# Design review of a minibinder against a Pseudoalteromonas chorismate pyruvate-lyase

The starting design was a 69-residue minibinder that sat along an exposed strand of its target, a probable chorismate pyruvate-lyase from Pseudoalteromonas. Nothing was measured in a lab: every structure and every score used to judge an effect came from a prediction model.

Target sequence: MLSFPISLPCKWYSGSFDTPELRMISRYLQSWLLEEGSLTARLKATCEEFFVEVLSESRQPVPDELSRLFPDDEIQMWCREVLLWCDNQPVVYAQSWIPESLQAMTKLGTTPLGEVLFQTPKWTRGEVEITLIDEPLYELLDKLNLKHETKSARRSVFTQGEFSMLVCEAFLLEPKKT

Starting sequence: SISEAEARKRRAKAYEFMKKRLKQALDVDDDDDEEINEALRSFDEALKRSPSVTFVVGGRSFMYTLRLN

Computed backbone of the complex, before any changes:
């Protein structure tokens, strides 16, 4: 049985793929992890059918390992988890941490945050960090009939004024080459 | 643009995928769930009028976009 939010790794690396821990990531997938524009828009361009499924969205305590990414007074935030499907395959699992004061953002329903953040380019994107995820995704992978394999993920903090939000995307499958 | 026959074929594929996905997402084994069946009928009709359909079933939100060009 899936439990949300899915716990993500504590250790993240700057996007240097020469790091021994990240060396296995293919150059094709590296280009996706370092995408400077909207990841969602790039995914949509790879497929004829695009499907967003909201797995969970709730008010959650901010984990200790994430608290340093946000202002000191952010102790609870909206955690939103989605799957992005391309041509009937689940390509991306996304987890976002959104300040409660941005309730308009939390009312996006199925709209991926990546589309909103890049449609109004007033958000400043921080450095992209990369990690590998294995066991924490296994139950999700089981529900999706996918093999247990290590997956790569990226995250960035987006800031606008006093607001900070975290967007993390894990690739469950490689996007289709076009 | 694609033909009406091809569009109908793609909508039928979307319907079958959505049926399978909704059953898995809501932990439903059989084909007689009334809420899922009603959502699927509404999805099928909405997809005839728009390439993008947003809906809620079982307390979960979904958005589907079909490119028909």
């Amino acid at each position: 049985m899936l439990s949300f939010p899915i716990s993500l790794p504590c250790k993240w690396y700057s996007g240097s793929f020469d790091t021994p821990e990240l060396r296995m990531i293919s150059r094709y997938l590296q280009s996706w992890l370092l995408e400077e524009g909207s990841l969602t828009a790039r995914l949509k361009a790879t497929c004829e059918e695009f499907f967003v499924e909201v797995l969970s969205e709730s008010r959650q305590p901010v984990p200790d390992e994430l608290s340093r990414l946000f202002p000191d007074d952010e102790i609870q935030m909206w955690c939103r988890e989605v799957l992005l499907w391309c041509d009937n395959q689940p390509v991306v699992y996304a987890q976002s941490w959104i300040p409660e004061s941005l309730q308009a953002m939390t009312k996006l329903g199925t709209t991926p945050l990546g589309e909103v953040l890049f449609q109004t380019p007033k958000w400043t994107r921080g450095e992209v960090e990369i990690t590998l995820i294995d066991e924490p995704l296994y139950e999700l992978l089981d529900k999706l009939n996918l093999k247990h394999e290590t997956k790569s993920a990226r995250r960035s903090v987006f800031t606008q004024g006093e607001f900070s939000m975290l967007v993390c995307e894990a690739f469950l499958l490689e996007p289709k080459k076009t | 643009s694609i033909s009406e026959a091809e569009a109908r074929k793609r909508r039928a594929k979307a319907y079958e995928f959505m049926k399978k996905r909704l059953k898995q997402a809501l932990d439903v084994d059989d084909d007689d769930d009334e809420e899922i069946n009603e959502a699927l009928r509404s999805f099928d009709e909405a997809l005839k009028r728009s390439p993008s359909v947003t809906f809620v079933v079982g307390g979960r939100s979904f958005m589907y976009t079909l490119r028909l060009n």

The binder's second strand extended the target's sheet. Binder S61, M63 and T65, followed by R67 in the adjoining loop, paired backbone to backbone with target V54, V52, F50 and E48, respectively. Binder F62 and Y64 from that strand, with F17, M18 and R21 from the first helix, surrounded target F51. Salt bridges flanked this cluster, joining binder R21 and R60 to target E53 and binder R10 to target E48. Each step mutated the parent sequence, meaning the best design up to that point.

1. F62Y+T65Q ranked better than the starting design. Both positions lay on the pairing strand. Y62 rested against target F51 and E53 as the phenylalanine had, and Q65 kept the backbone hydrogen bond to target F50. These unchanged contacts did not explain the gain or show which mutation supplied it. Both were carried forward.

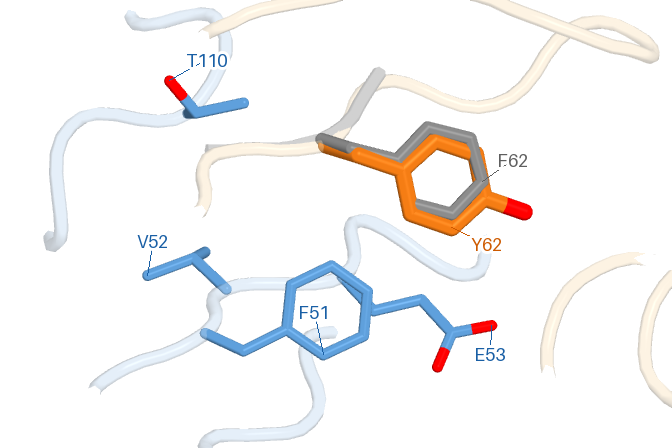
F62Y is shown near target F51, V52 and E53, with the old side chain in gray, the new one in orange and target residues in blue. Dashes in these pictures mark polar contacts in a single prediction; a bond that most other predictions lack is treated as absent in the text.

2. With M18L+R21M+L66K, predicted affinity was far lower. In the parent sequence, helix residues M18 and R21 both touched target F51, R21 also engaged target W85 and E53, and strand residue L66 lay against target E49. The variant could not be placed reliably and was discarded. Methionine cannot replace arginine's salt bridge to target E53, a plausible cost, though any of the three mutations may have contributed.

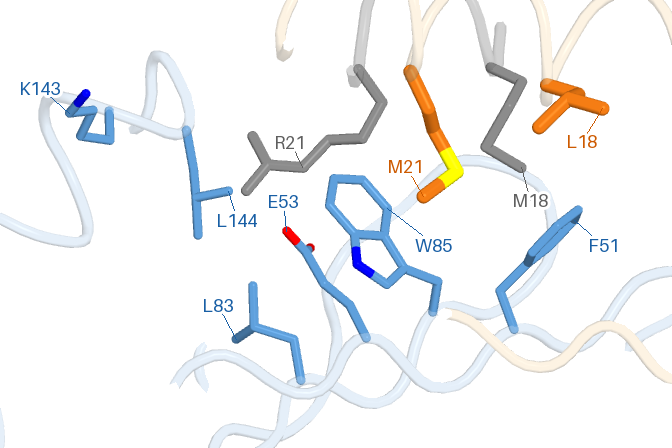
R21M and M18L are shown with target F51, E53, L83 and W85.

3. F17R was inferior by the score and was not kept. From the helix, F17 had covered target F51, W85 and N88. Arginine still reached N88 and formed a salt bridge with target E49, but left both aromatic residues. The new charge pair apparently did not repay the lost ring packing.

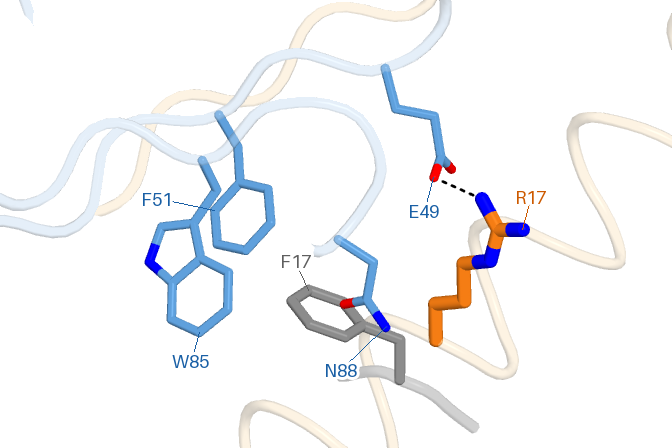
F17R is shown among target E49, F51, W85 and N88.

4. Y62D+Y64F ranked far worse, leaving the parent sequence in place. The two strand tyrosines had shared target F51, with Y62 also against target E53 and Y64 against target E49. No dependable pose emerged for the variant. Aspartate seemed the likelier problem, since it replaced a ring with a negative charge beside a target glutamate, whereas Y64F removed only a hydroxyl.

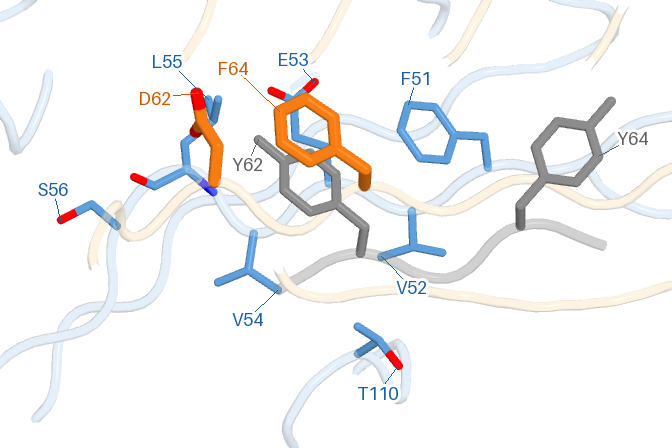
Y62D and Y64F are overlaid on the parent's pose near target F51, E53 and V54.

5. Y62E alone gave a much lower predicted affinity and was dropped. Glutamate still touched target F51 and E53 and added a hydrogen bond to the backbone of target V54. Its neighbors rearranged, however: binder S61 lost its pairing and packing with V54, binder R60 left its salt bridge with E53 for contacts with V54, and binder F55 met F51. An acid beside target E53 appeared to disturb this end of the strand, consistent with step 4.

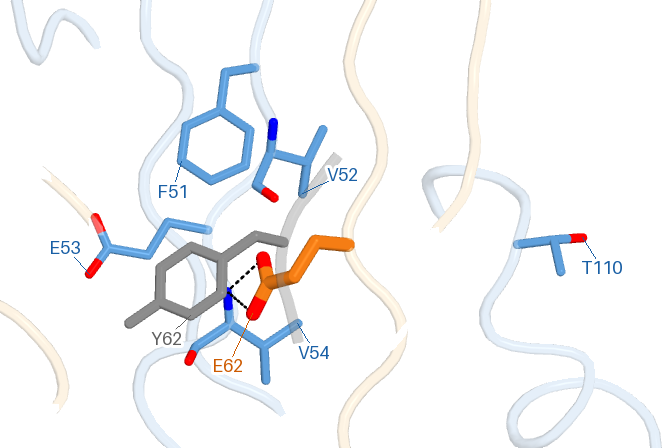
Y62E is shown beside target F51, E53 and V54.

6. A25V+L26F+R60K was superior by the score and became the parent sequence. On the helix, position 25 only grazed target E53 and position 26 made no lasting target contact, before or after. On the strand, R60 had paired with target E53 and leaned on target L55, whereas K60 hydrogen-bonded to the L55 backbone. Binder Y64 also gained a hydrogen bond to target N88. The benefit could have come from these bonds or from the larger helix residues settling the binder's own fold.

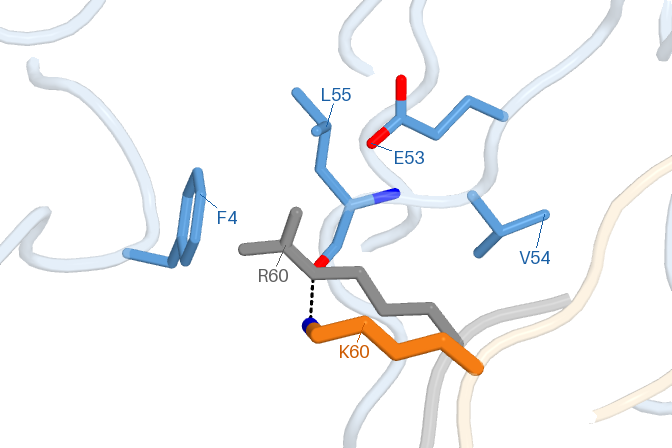
R60K is shown with target E53, V54 and L55.

7. Predicted affinity fell steeply with M18L+Y64K+R67L, and the set was rejected. L18 retained the helix's contact with target F51. K64 still lay against target E49 and F51, but exchanged the hydrogen bond to target N88 for a salt bridge with E49. In the loop, L67 kept the pairing with target E48, lost a hydrogen bond to the target C47 backbone and added packing against target K44 and C47. Removing a ring beside F51 may have been costly, but this step did not isolate it.

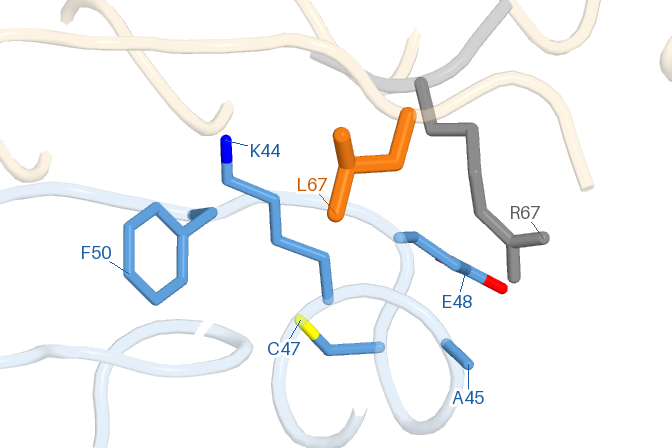
R67L is shown near target K44, C47, E48 and F50.

8. K60R+S61R was markedly inferior by the score and went no further. Back as arginine, position 60 lost its hydrogen bond to target L55 and only brushed the surface. R61 preserved serine's pairing with target V54, reached target G109 and formed a salt bridge with target E57, while binder Y64 lost its bond to target N88. The added contacts evidently did not compensate, although the cost could not be assigned to either arginine.

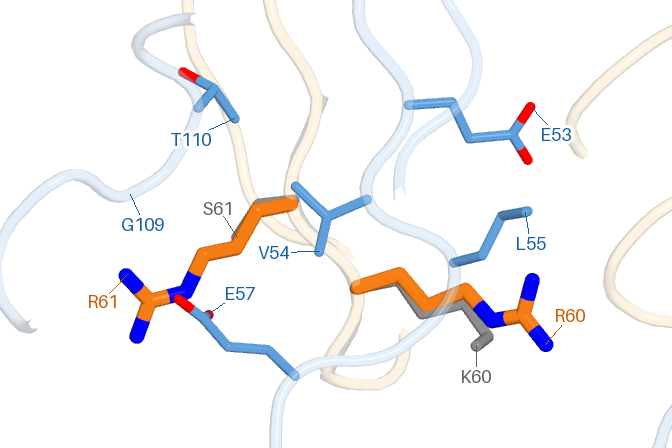
S61R and K60R are shown with target V54, L55, E57 and G109.

9. M18E+Q65D ranked far below the parent sequence, which was retained. M18 had packed against target F51, and Q65 had paired with target F50 through the backbone. The variant's placement was too uncertain to read contacts from. Two added acids probably suited this site poorly, given the nonpolar ring of F51 and the nearby target glutamates E48, E49 and E53.

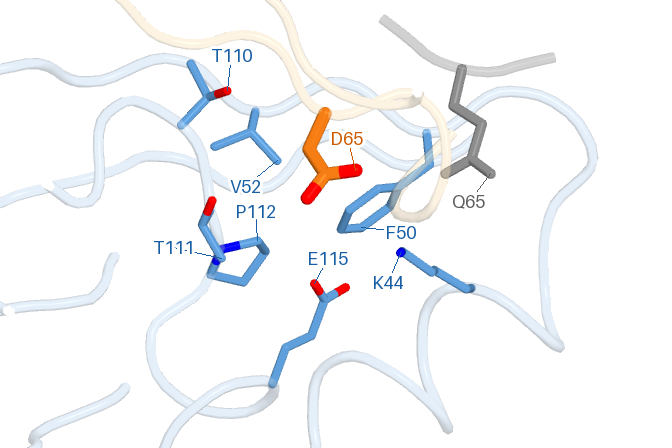
Q65D is superimposed on the parent's pose near target K44, F50 and V52.

10. S61L lowered predicted affinity sharply and was discarded. Serine had both paired with and packed against target V54; leucine did neither and touched target T110 instead. Hydrogen bonds from binder Q24 to the target K143 backbone and from binder Y64 to target N88 also disappeared. A small side chain seemed to let the strand seat best, a reading also compatible with the arginine in step 8.

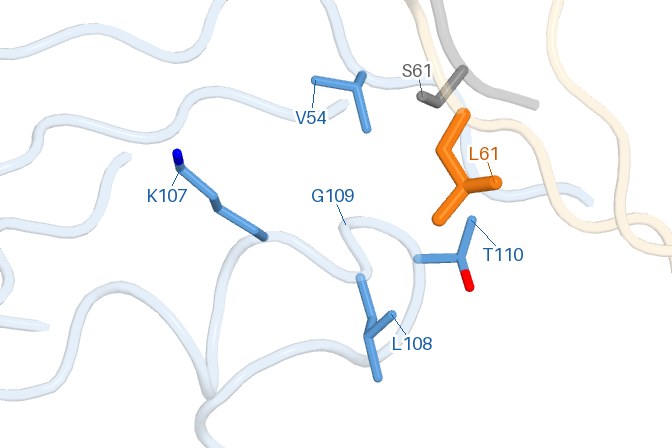
S61L is shown beside target V54, G109 and T110.

11. M63I ranked much worse, so methionine stayed. In the middle of the strand, M63 had contacted target F50, V52 and T110. Isoleucine kept the latter two and the backbone pairing, but no longer reached F50. Binder Q24 and K60 lost their hydrogen bonds, and binder S61 its packing on target V54. The site seemed to favor a long, flexible side chain over one branched close to the backbone.

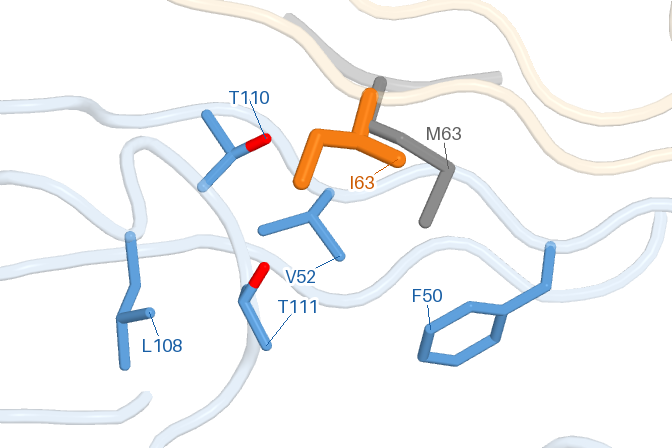
M63I is shown among target F50, V52 and T110.

12. T54S+Q65T had lower predicted affinity and was not adopted. Binder position 54, on the first strand, only skimmed target T110 with either side chain, and the restored T65 kept the pairing with target F50. Binder Y64 lost its hydrogen bond to target N88, but contacts at the mutated positions offered no explanation.

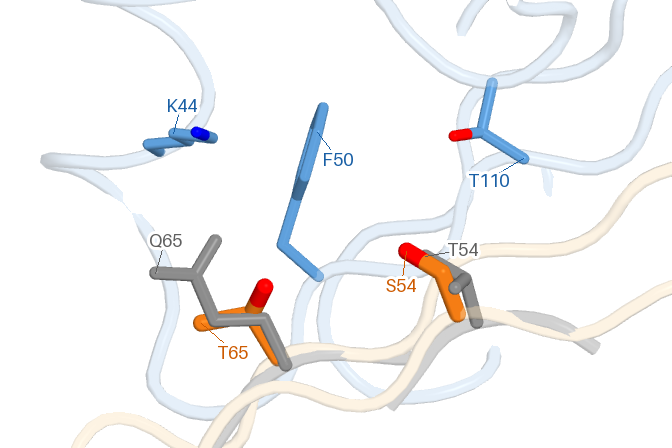
Q65T and T54S are shown with target K44, F50 and T110.

13. R67L alone gave higher predicted affinity and entered the parent sequence. Leucine gave up arginine's hydrogen bond to target C47, kept the pairing with target E48 and packed against target K44, C47, E48 and F50. Binder N69 now hydrogen-bonded to the backbones of K44 and C47, and binder Y64 settled against target N88, although binder L66 left target E49. A compact nonpolar side chain apparently fitted this patch and helped seat the tail. The loss in step 7 therefore probably involved M18L, Y64K or both.

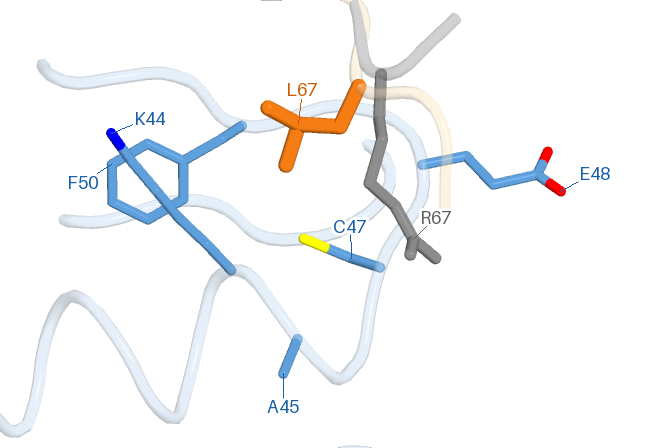
R67L is shown with target K44, A45, C47, E48 and F50.

14. K60Y+Y62L+N69S was far inferior by the score and was set aside. Y60 engaged target E53 in place of lysine's bond to target L55, L62 touched target F51 but no longer E53, and S69 lost the tail's hydrogen bonds. Binder R10 and K13 lost salt bridges to target E49, and S61 its packing on target V54. New contacts from binder Y64 and L66 to E49, and from M63 to target P112, apparently fell short. With both ends of the interface altered, no single cause stood out.

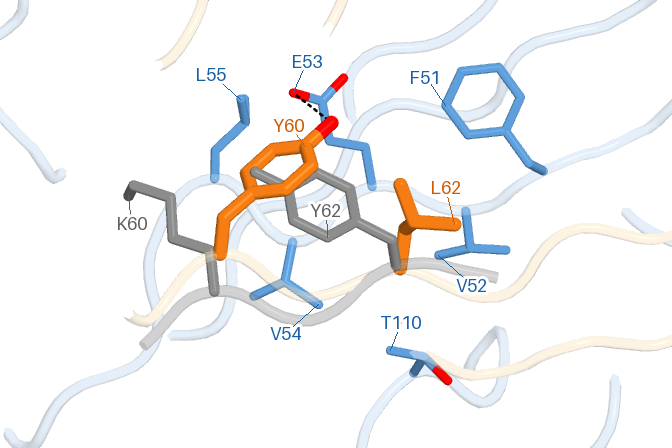
Y62L and K60Y are shown near target F51, E53 and L55.

15. Q24R left predicted affinity about the same, and the parent sequence kept glutamine. Arginine preserved this helix position's hydrogen bond to the target K143 backbone and added one to target N145. An extra polar contact at the rim may be worth little because water competes for it.

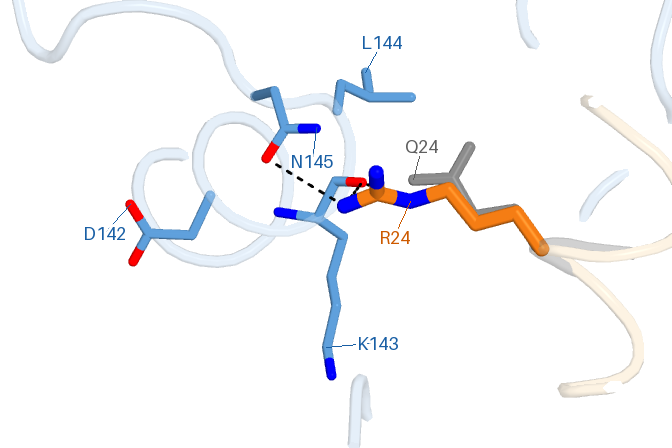
Q24R is shown beside target K143, L144 and N145.

16. F17S+K60M+Y64R ranked far worse and was not carried forward. F17 and Y64 had both packed against target F51 and N88, while K60 had bonded to the target L55 backbone. The model found no convincing placement for the variant. Removing two rings from the central cluster was a likely cause, in line with step 3, and methionine also lacked lysine's hydrogen-bonding amine.

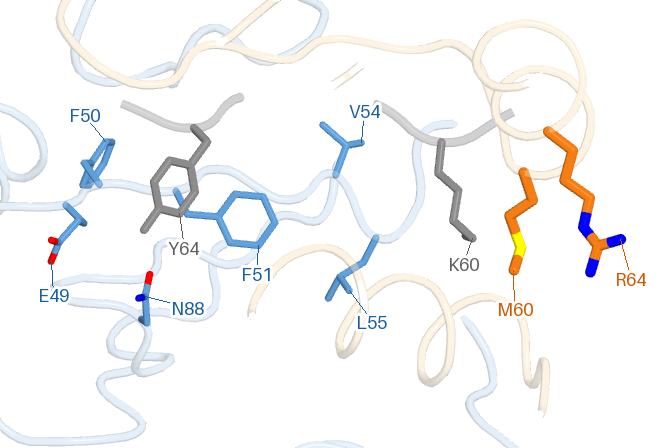
Y64R and K60M are overlaid on the parent's pose with target E49, F51, L55 and N88.

The best design came from step 13 and carried A25V+L26F+R60K+F62Y+T65Q+R67L. It ranked far better than the start, and its interface was predicted with confidence.

Final sequence: SISEAEARKRRAKAYEFMKKRLKQVFDVDDDDDEEINEALRSFDEALKRSPSVTFVVGGKSYMYQLLLN

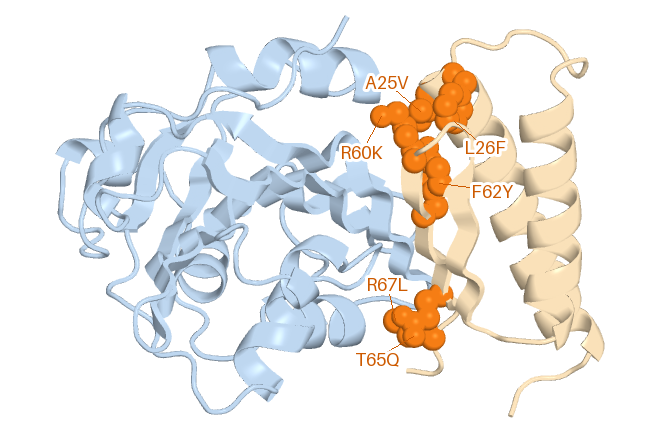
The whole final complex is shown with the target in pale blue, the binder in pale orange and side chains that differ from the start as orange spheres.

Overall, the predictions favored a binder that paired positions 61, 63, 65 and 67 with the target's backbone from V54 to E48, and enclosed target F51 with aromatic residues at 17, 62 and 64, supported by M18. Single mutations gave the clearest preferences: phenylalanine over arginine at 17, small serine over leucine at 61, tyrosine over glutamate at 62, flexible methionine over isoleucine at 63, and nonpolar leucine over arginine at 67. Around this core, the best design set binder R10 and K13 against target E49 and R21 against target E53. Binder K60 and N69 held the target's backbone at either end, and Q65 hydrogen-bonded to target K44, though none of these supporting residues was tested alone. The predictions disfavored added acids near the target's glutamates, bulk at 61, and giving up rings or backbone pairing, even where a new salt bridge or hydrogen bond appeared in return.